# Substitutions in a minibinder against an AsmA-like C-terminal domain-containing protein

The target is an AsmA-like C-terminal domain-containing protein from the Terrabacteria group.

Target sequence: MKAAKNTSLSLPSPSRWGISTDLAGRPLVRGVLTIESISDNLVLGTANFRGIPIPISGFWDENMKRIDFDTPYATFSGHLKIFDDASIRIRHLLLSGRFLMKPPSLQAGESGNWIASSNVPLTGPAMNTGDLPPVGAFLTSDLLLNNPF

Starting binder: MSNKLYVNIIEKGETVPYAHLQFDEDVTVDEVMEIIEKYVDELKGKDYVVVLIDDESGEIHSIETNDKEELRREVEEFVEKFKKRSELKKQ

Folding the sequences together gives this model.
């Protein structure tokens, strides 16, 4: 048994994550989640789904490995999982859970799934933090013209 | 809670995956491959890895190939195991 009881399995800060949402099982919006700080369990950062970062704030529960955060139009709730990939020497960090649209969104009351992923070296030097993947919607024709969250 | 298949497509050296996907237990190999091929085509000429993760079992498989036929075979093998585990749970 290799896992430490606690601290090595915490939400890193600062950190950058690819974040994706879906609705009814279909991919909806992809973006970048940046956690800038976690201080006294208060989470601050930004989410960027449409090329413009928006502020997020929330709470990290170390015991439950649970994050809750808000954007102007939605709440997100999820849990951290860590998968160590010895074959490529990467620790995969995964946040996953549900989001709920809230007023003033025209989609208030709608909910869906979200995930966020980040890779850190398992045993090597610092990873390259180069260019981020493009942001934008997975669906092309029917969705919000602005940041939906 | 149902099991999830996670798929990360990572350009080597990057902390943020190029793509990161989740699928339910009823997904087909064809559905997974259609999406993977889209992202792999966008990464043509770059150094990337396709990573498959079974959420409940914690099984991970990393695929470092440029050959789409080899990629499909490895994805198919993993997805079929993922789906078989899910079927055994329902018995």
């Amino acid at each position: 048994m290799k896992a430490a009881k606690n601290t090595s399995l915490s939400l890193p800060s600062p950190s950058r994550w690819g974040i994706s949402t879906d609705l009814a099982g279909r991919p909806l919006v992809r973006g970048v989640l940046t956690i800038e700080s976690i201080s006294d369990n208060l989470v601050l950062g930004t989410a960027n789904f449409r090329g413009i970062p928006i502020p997020i704030s929330g709470f990290w529960d170390e015991n439950m490995k649970r994050i809750d955060f808000d954007t102007p139009y939605a709440t997100f709730s999820g849990h951290l999982k860590i998968f160590d990939d010895a074959s490529i020497r990467i620790r995969h960090l995964l946040l996953s859970g549900r989001f709920l649209m809230k007023p003033p969104s025209l989609q208030a009351g709608e909910s869906g799934n979200w995930i966020a992923s980040s890779n850190v070296p398992l045993t090597g030097p610092a990873m390259n933090t180069g260019d981020l993947p493009p942001v934008g919607a997975f669906l092309t024709s029917d969705l919000l013209l602005n940041n939906p969250f | 809670m149902s099991n999830k298949l996670y798929v990360n497509i990572i350009e080597k050296g990057e902390t943020v995956p190029y793509a990161h996907l989740q699928f339910d237990e009823d997904v087909t190999v064809d559905e997974v491959m259609e999406i993977i091929e889209k992202y792999v085509d966008e990464l043509k000429g770059k150094d990337y890895v396709v990573v498959l993760i079974d959420d409940e079992s914690g099984e991970i498989h990393s695929i470092e190939t440029n050959d789409k036929e080899e990629l499909r075979r490895e994805v198919e093998e993993f997805v079929e195991k993922f789906k078989k585990r899910s079927e055994l749970k329902k018995q």

All structures and binding outcomes here are computational predictions, and none has been measured.

## E14Y and Y18F

The starting binder is the first parent. Its loop residue E14 hydrogen-bonds to target G130 and, through its backbone, N119. Y18, on strand 2, rests against target P133 and makes a backbone hydrogen bond to R30. With both substituted, predicted binding is essentially unchanged. Y14 keeps the N119 bond and meets target P133 and P134, while F18 touches P134 without bonding to R30. Aromatic packing on prolines may offset the lost bonds.

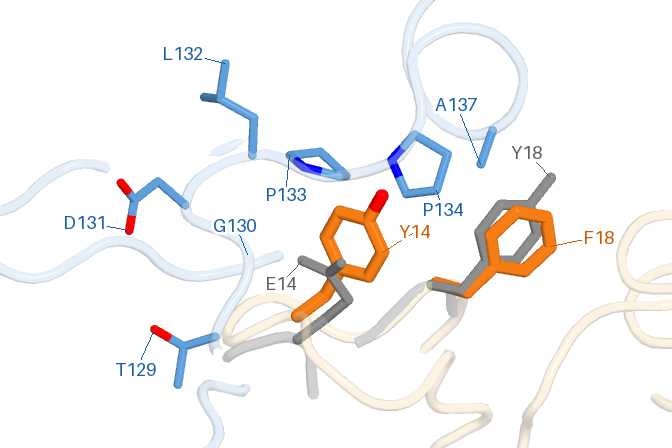
E14Y and Y18F near target G130, P133 and P134, with old side chains gray, new ones orange and target residues blue. These views use one predicted model apiece and draw its polar contacts as dashes; the text counts only contacts that most of the models share.

## Y18T

This mutant exchanges the ring lying against target P133 for a small polar side chain. The model finds neither gain nor loss. T18 retains the backbone bond to target R30, but the P133 contact disappears, as does binder E14's bond to target N119. Both seem dispensable.

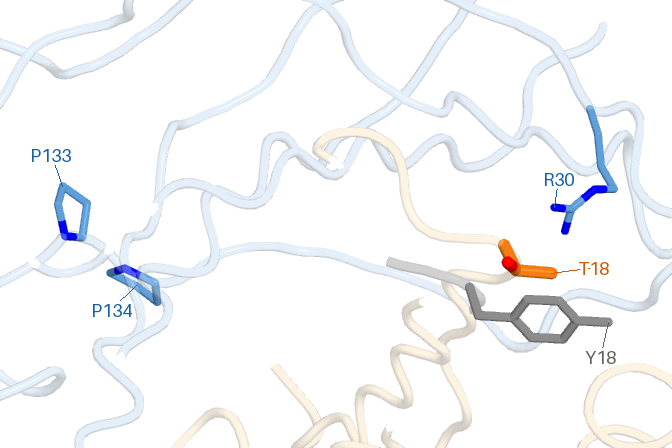
Y18T beside target R30, P133 and P134.

## N8D and I60M

N8, on strand 1, only grazes target H92, S117 and N119, whereas I60, on strand 4, sits against F83 and D85. The mutant is a poorer predicted binder. D8 hydrogen-bonds to S117, M60 loses F83, and the binder shifts, parting its S62 from target I88. Either the new charge or reduced hydrophobic packing could be responsible.

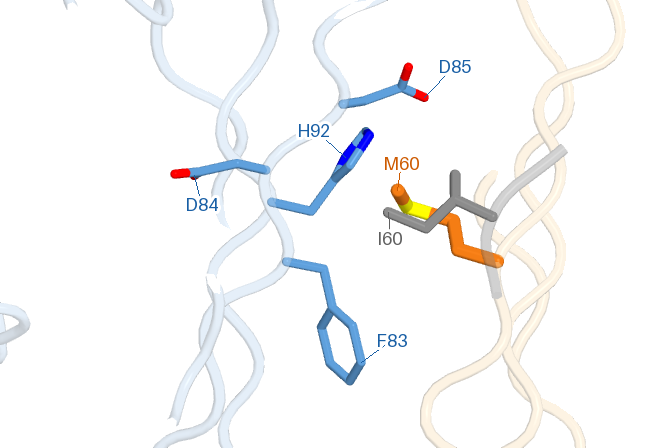
I60M beside target F83, D85 and H92.

## V16Q and E64R

Loop residue V16 nestles among target R16, W17, L132 and P133, while E64 scarcely reaches target I88. Together, the substitutions are predicted to weaken binding. Q16 keeps only R16 and W17, and R64 remains peripheral. A polar amide may suit this largely nonpolar site less well than valine, although its effect is not isolated.

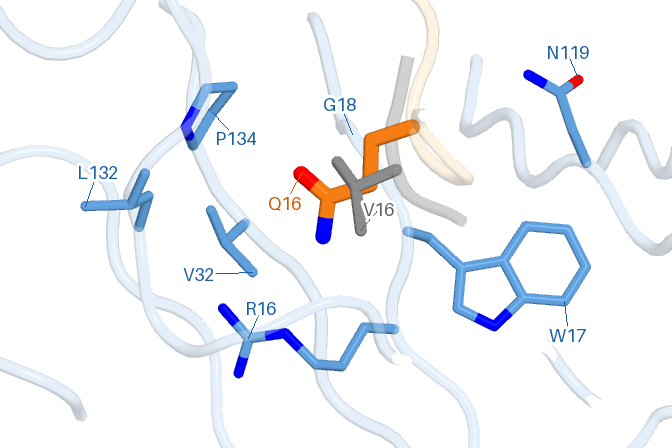
V16Q near target R16, W17 and L132.

## I10L and Y18F

I10, on strand 1, lies against target N119, and Y18 engages target R30 and P133. The pair of substitutions gives a predicted loss. L10 still meets N119, but F18 has no persistent partner. Disengaging position 18 may matter, though Y18F is tolerated alongside E14Y.

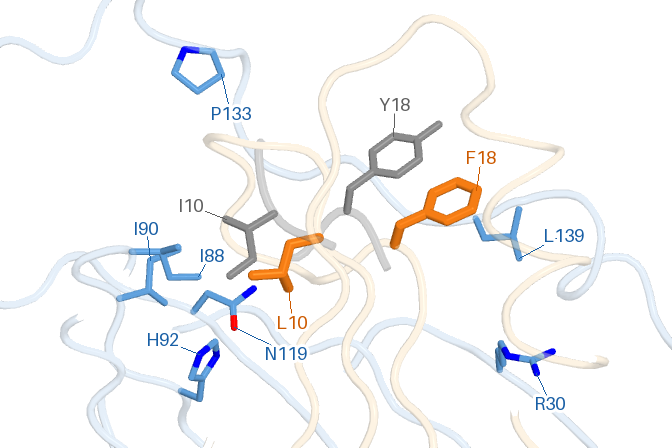
I10L and Y18F with target R30, N119 and P133.

## I10L

Here the isoleucine against target N119 is replaced alone. Predicted binding stays level with the parent's. L10 preserves the contact, suggesting that the preceding loss arises from Y18F or from the combination.

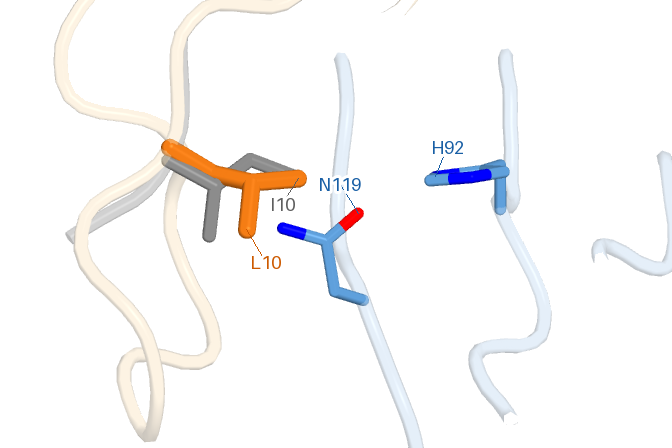
I10L beside target H92 and N119.

## Y6I and V51E

Y6, on strand 1, contacts target L94, and V51, on strand 3, contacts target H92. This mutant is far less likely to bind, by the model. It cannot be placed reliably on the target, so contacts offer no explanation. Removing an aromatic ring and burying a carboxylate are both plausible costs.

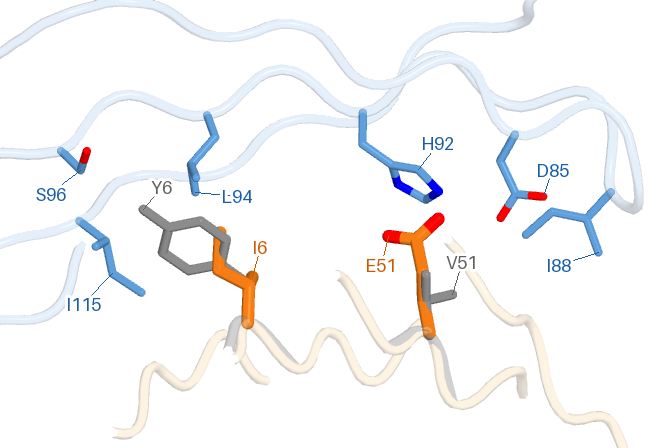
Y6I and V51E, laid onto the parent's pose, near target H92, L94 and I115.

## N8L

Leucine replaces the asparagine that brushes target H92, S117 and N119. The mutant is a better predicted binder and becomes the parent. L8 packs against H92 and binder Y6 gains target F83, although binder I10 and V49 lose their packing. A nonpolar side chain probably fills this space without the cost of dehydrating a polar group, consistent with the predicted loss for the mutant containing D8.

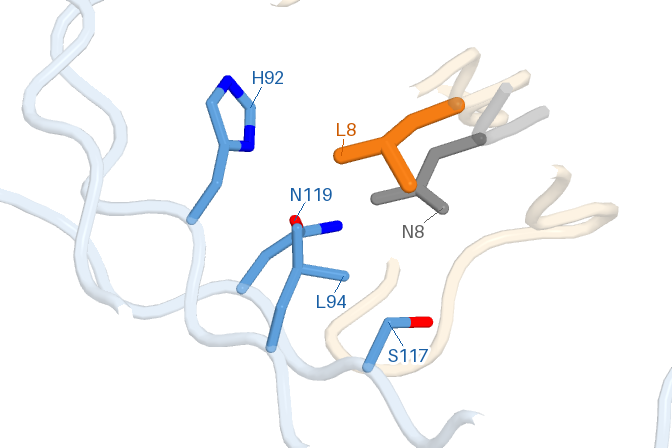
N8L among target H92, L94, S117 and N119.

## G13T and V51Y

Loop residue G13 shares a backbone hydrogen bond with target N128, and V51 touches target H92. Substituting both produces a large predicted loss. T13 keeps its bond, and Y51 contacts target F83 and hydrogen-bonds to D85 and H92. However, binder L8 loses H92 and Y6 loses F83. The bulky tyrosine may displace its neighbors, though losing glycine's flexibility could also contribute.

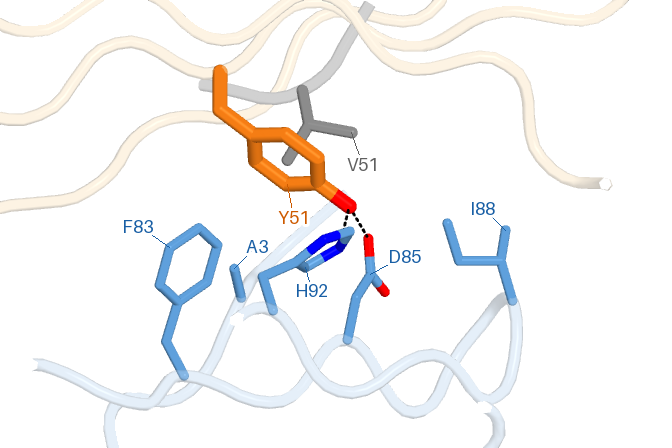
V51Y among target F83, D85, I88 and H92.

## E14I

In the current parent, E14 makes only a backbone bond to target N119. Isoleucine here is predicted to be neutral. I14 instead rests on target G130, and binder T15 reaches target M127, suggesting that this loop can trade contacts cheaply.

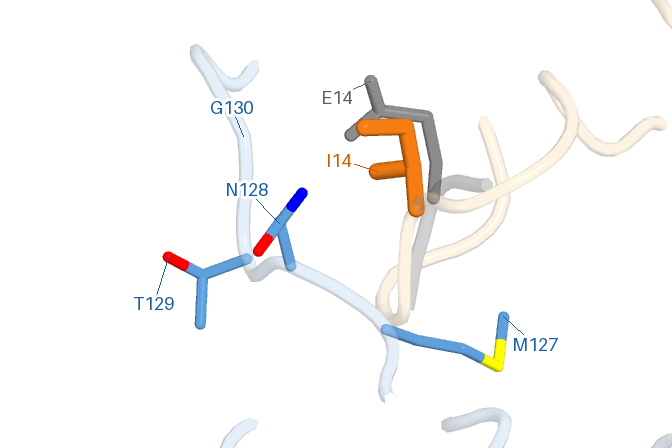
E14I beside target M127 through G130.

## K38H and E64D

K38, on helix 1, has no lasting target contact, and E64 skims target I88. The substitutions are expected neither to help nor to hurt. H38 reaches target F138, D64 makes no stable contact, and binder H20 loses target I115 and A116. These changes may cancel, or simply matter little.

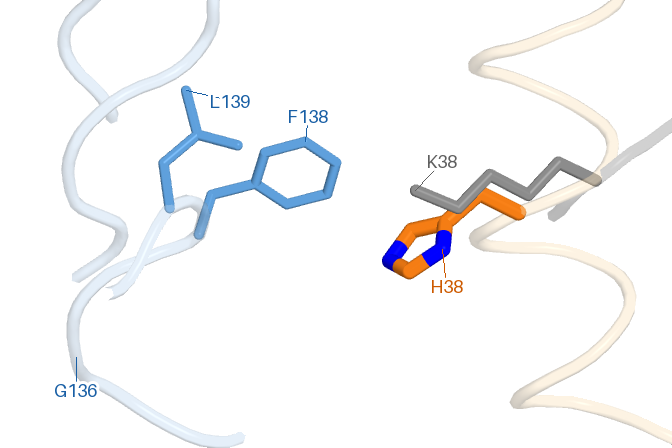
K38H near target G136, F138 and L139.

## V16L

This mutant enlarges the valine lying against target R16 and W17. The change is expected to hurt binding. L16 keeps both partners, but binder G13, E14 and T15 lose hydrogen bonds to target N128 or N119. Taken with the Q16 mutant, this suggests that compact, β-branched valine seats the loop better than longer side chains.

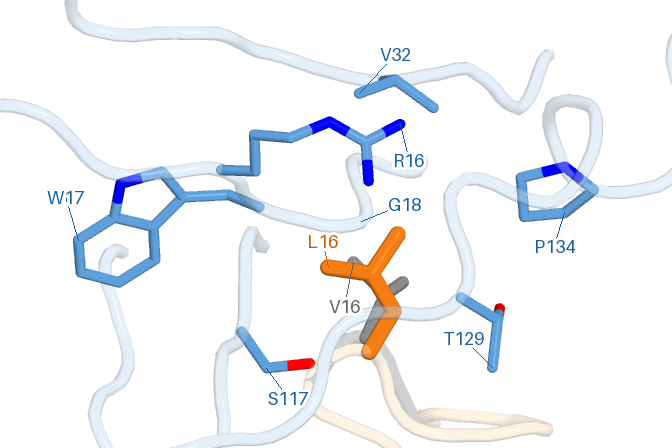
V16L near target R16, W17 and T129.

## G13K and Y39A

G13 bonds to the backbone of target N128, while Y39, on helix 1, has no consistent partner in this parent. Predicted binding hardly moves. K13 keeps the bond, and A39 only brushes target F138. Glycine thus appears unnecessary, making V51Y the likelier cause of the large predicted loss it shares with G13T.

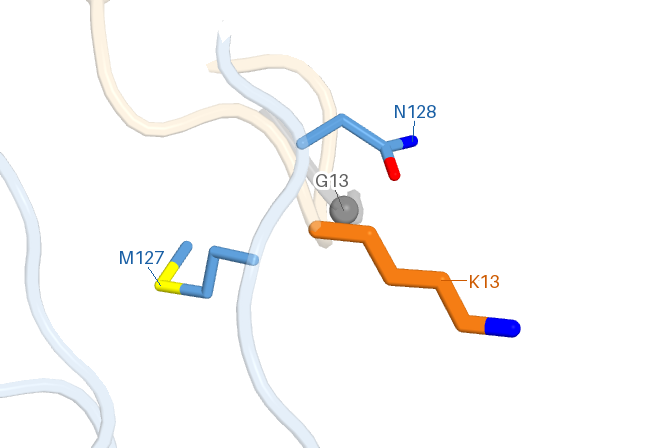
G13K beside target M127 and N128.

## I53V

I53, on strand 3, spans target F83 and H92, and valine shortens it by one carbon. The mutant is a far poorer predicted binder. V53 reaches F83 but no longer H92, and binder I60 loses F83. Isoleucine's extra reach probably holds this tightly fitted cluster together.

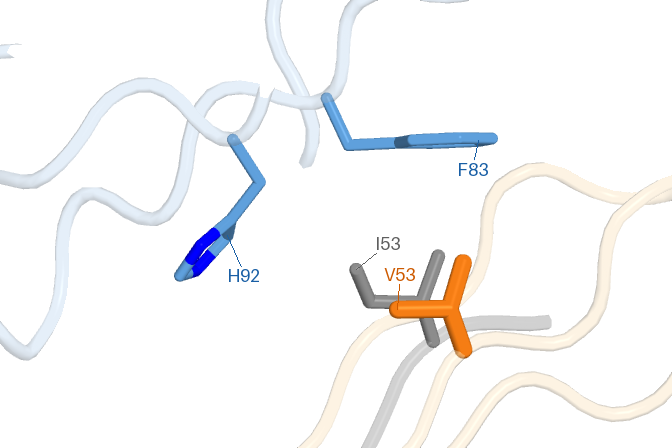
I53V beside target F83 and H92.

## E14A

This substitution trims the glutamate whose backbone bonds to target N119. The mutant is about as likely to bind as the parent, by the model. A14 retains the bond. Since tyrosine and isoleucine are also tolerated, this side chain seems to contribute little.

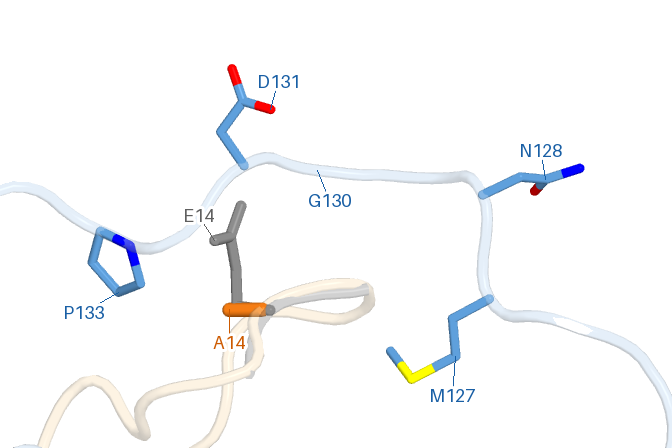
E14A near target N128, G130 and P133.

## H20E and V51T

H20, on strand 2, lies across target G18 to S20 and I115 to S117, hydrogen-bonding to both serines. V51 touches target H92. The substitutions are predicted to strengthen binding, and both are carried forward. E20 keeps most of the packing and the S20 bond, and adds a salt bridge to target R30. T51 stays on H92, and binder V49 regains target I88. The charge pair is a plausible source of the gain, with threonine preserving valine's shape, but neither substitution is tested alone.

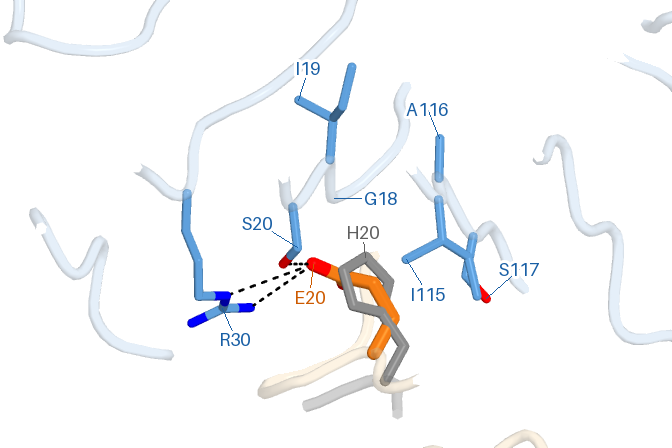
H20E among target S20, R30, I115 and S117.

## N8L, H20E and V51T together

The best design carries these three substitutions and is a far better predicted binder than the start, with a confidently modelled interface.

Final binder: MSNKLYVLIIEKGETVPYAELQFDEDVTVDEVMEIIEKYVDELKGKDYVVTLIDDESGEIHSIETNDKEELRREVEEFVEKFKKRSELKKQ

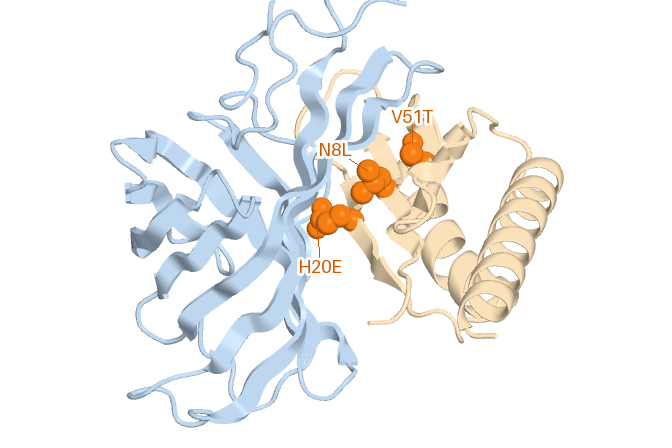
The final complex, with the target pale blue, the binder pale orange and the N8L, H20E and V51T side chains as orange spheres.

The predictions favor a closely fitted, mostly nonpolar binder sheet over target F83, I88, H92 and L94. Binder Y6, L8, V49, I53 and I60 supply it, with the clearest evidence for leucine at 8 and isoleucine at 53. Position 51 appears to suit a small β-branched residue, valine or threonine. Valine is also preferred at 16, against target R16 and W17.

Polar partners complete the modelled interface. Binder E20 pairs with target R30 and S20, while binder D55 and S62, neither of them varied, pair with target K81 and D85 respectively. Binder positions 14 and 18 bond through their backbones and tolerate some variation.

The predictions argue against shortening binder I53 or lengthening V16. Less certainly, because these substitutions come in pairs, they disfavor bulk or charge at 51, aspartate at 8, methionine at 60, loss of the ring at 6, and Y18F combined with I10L.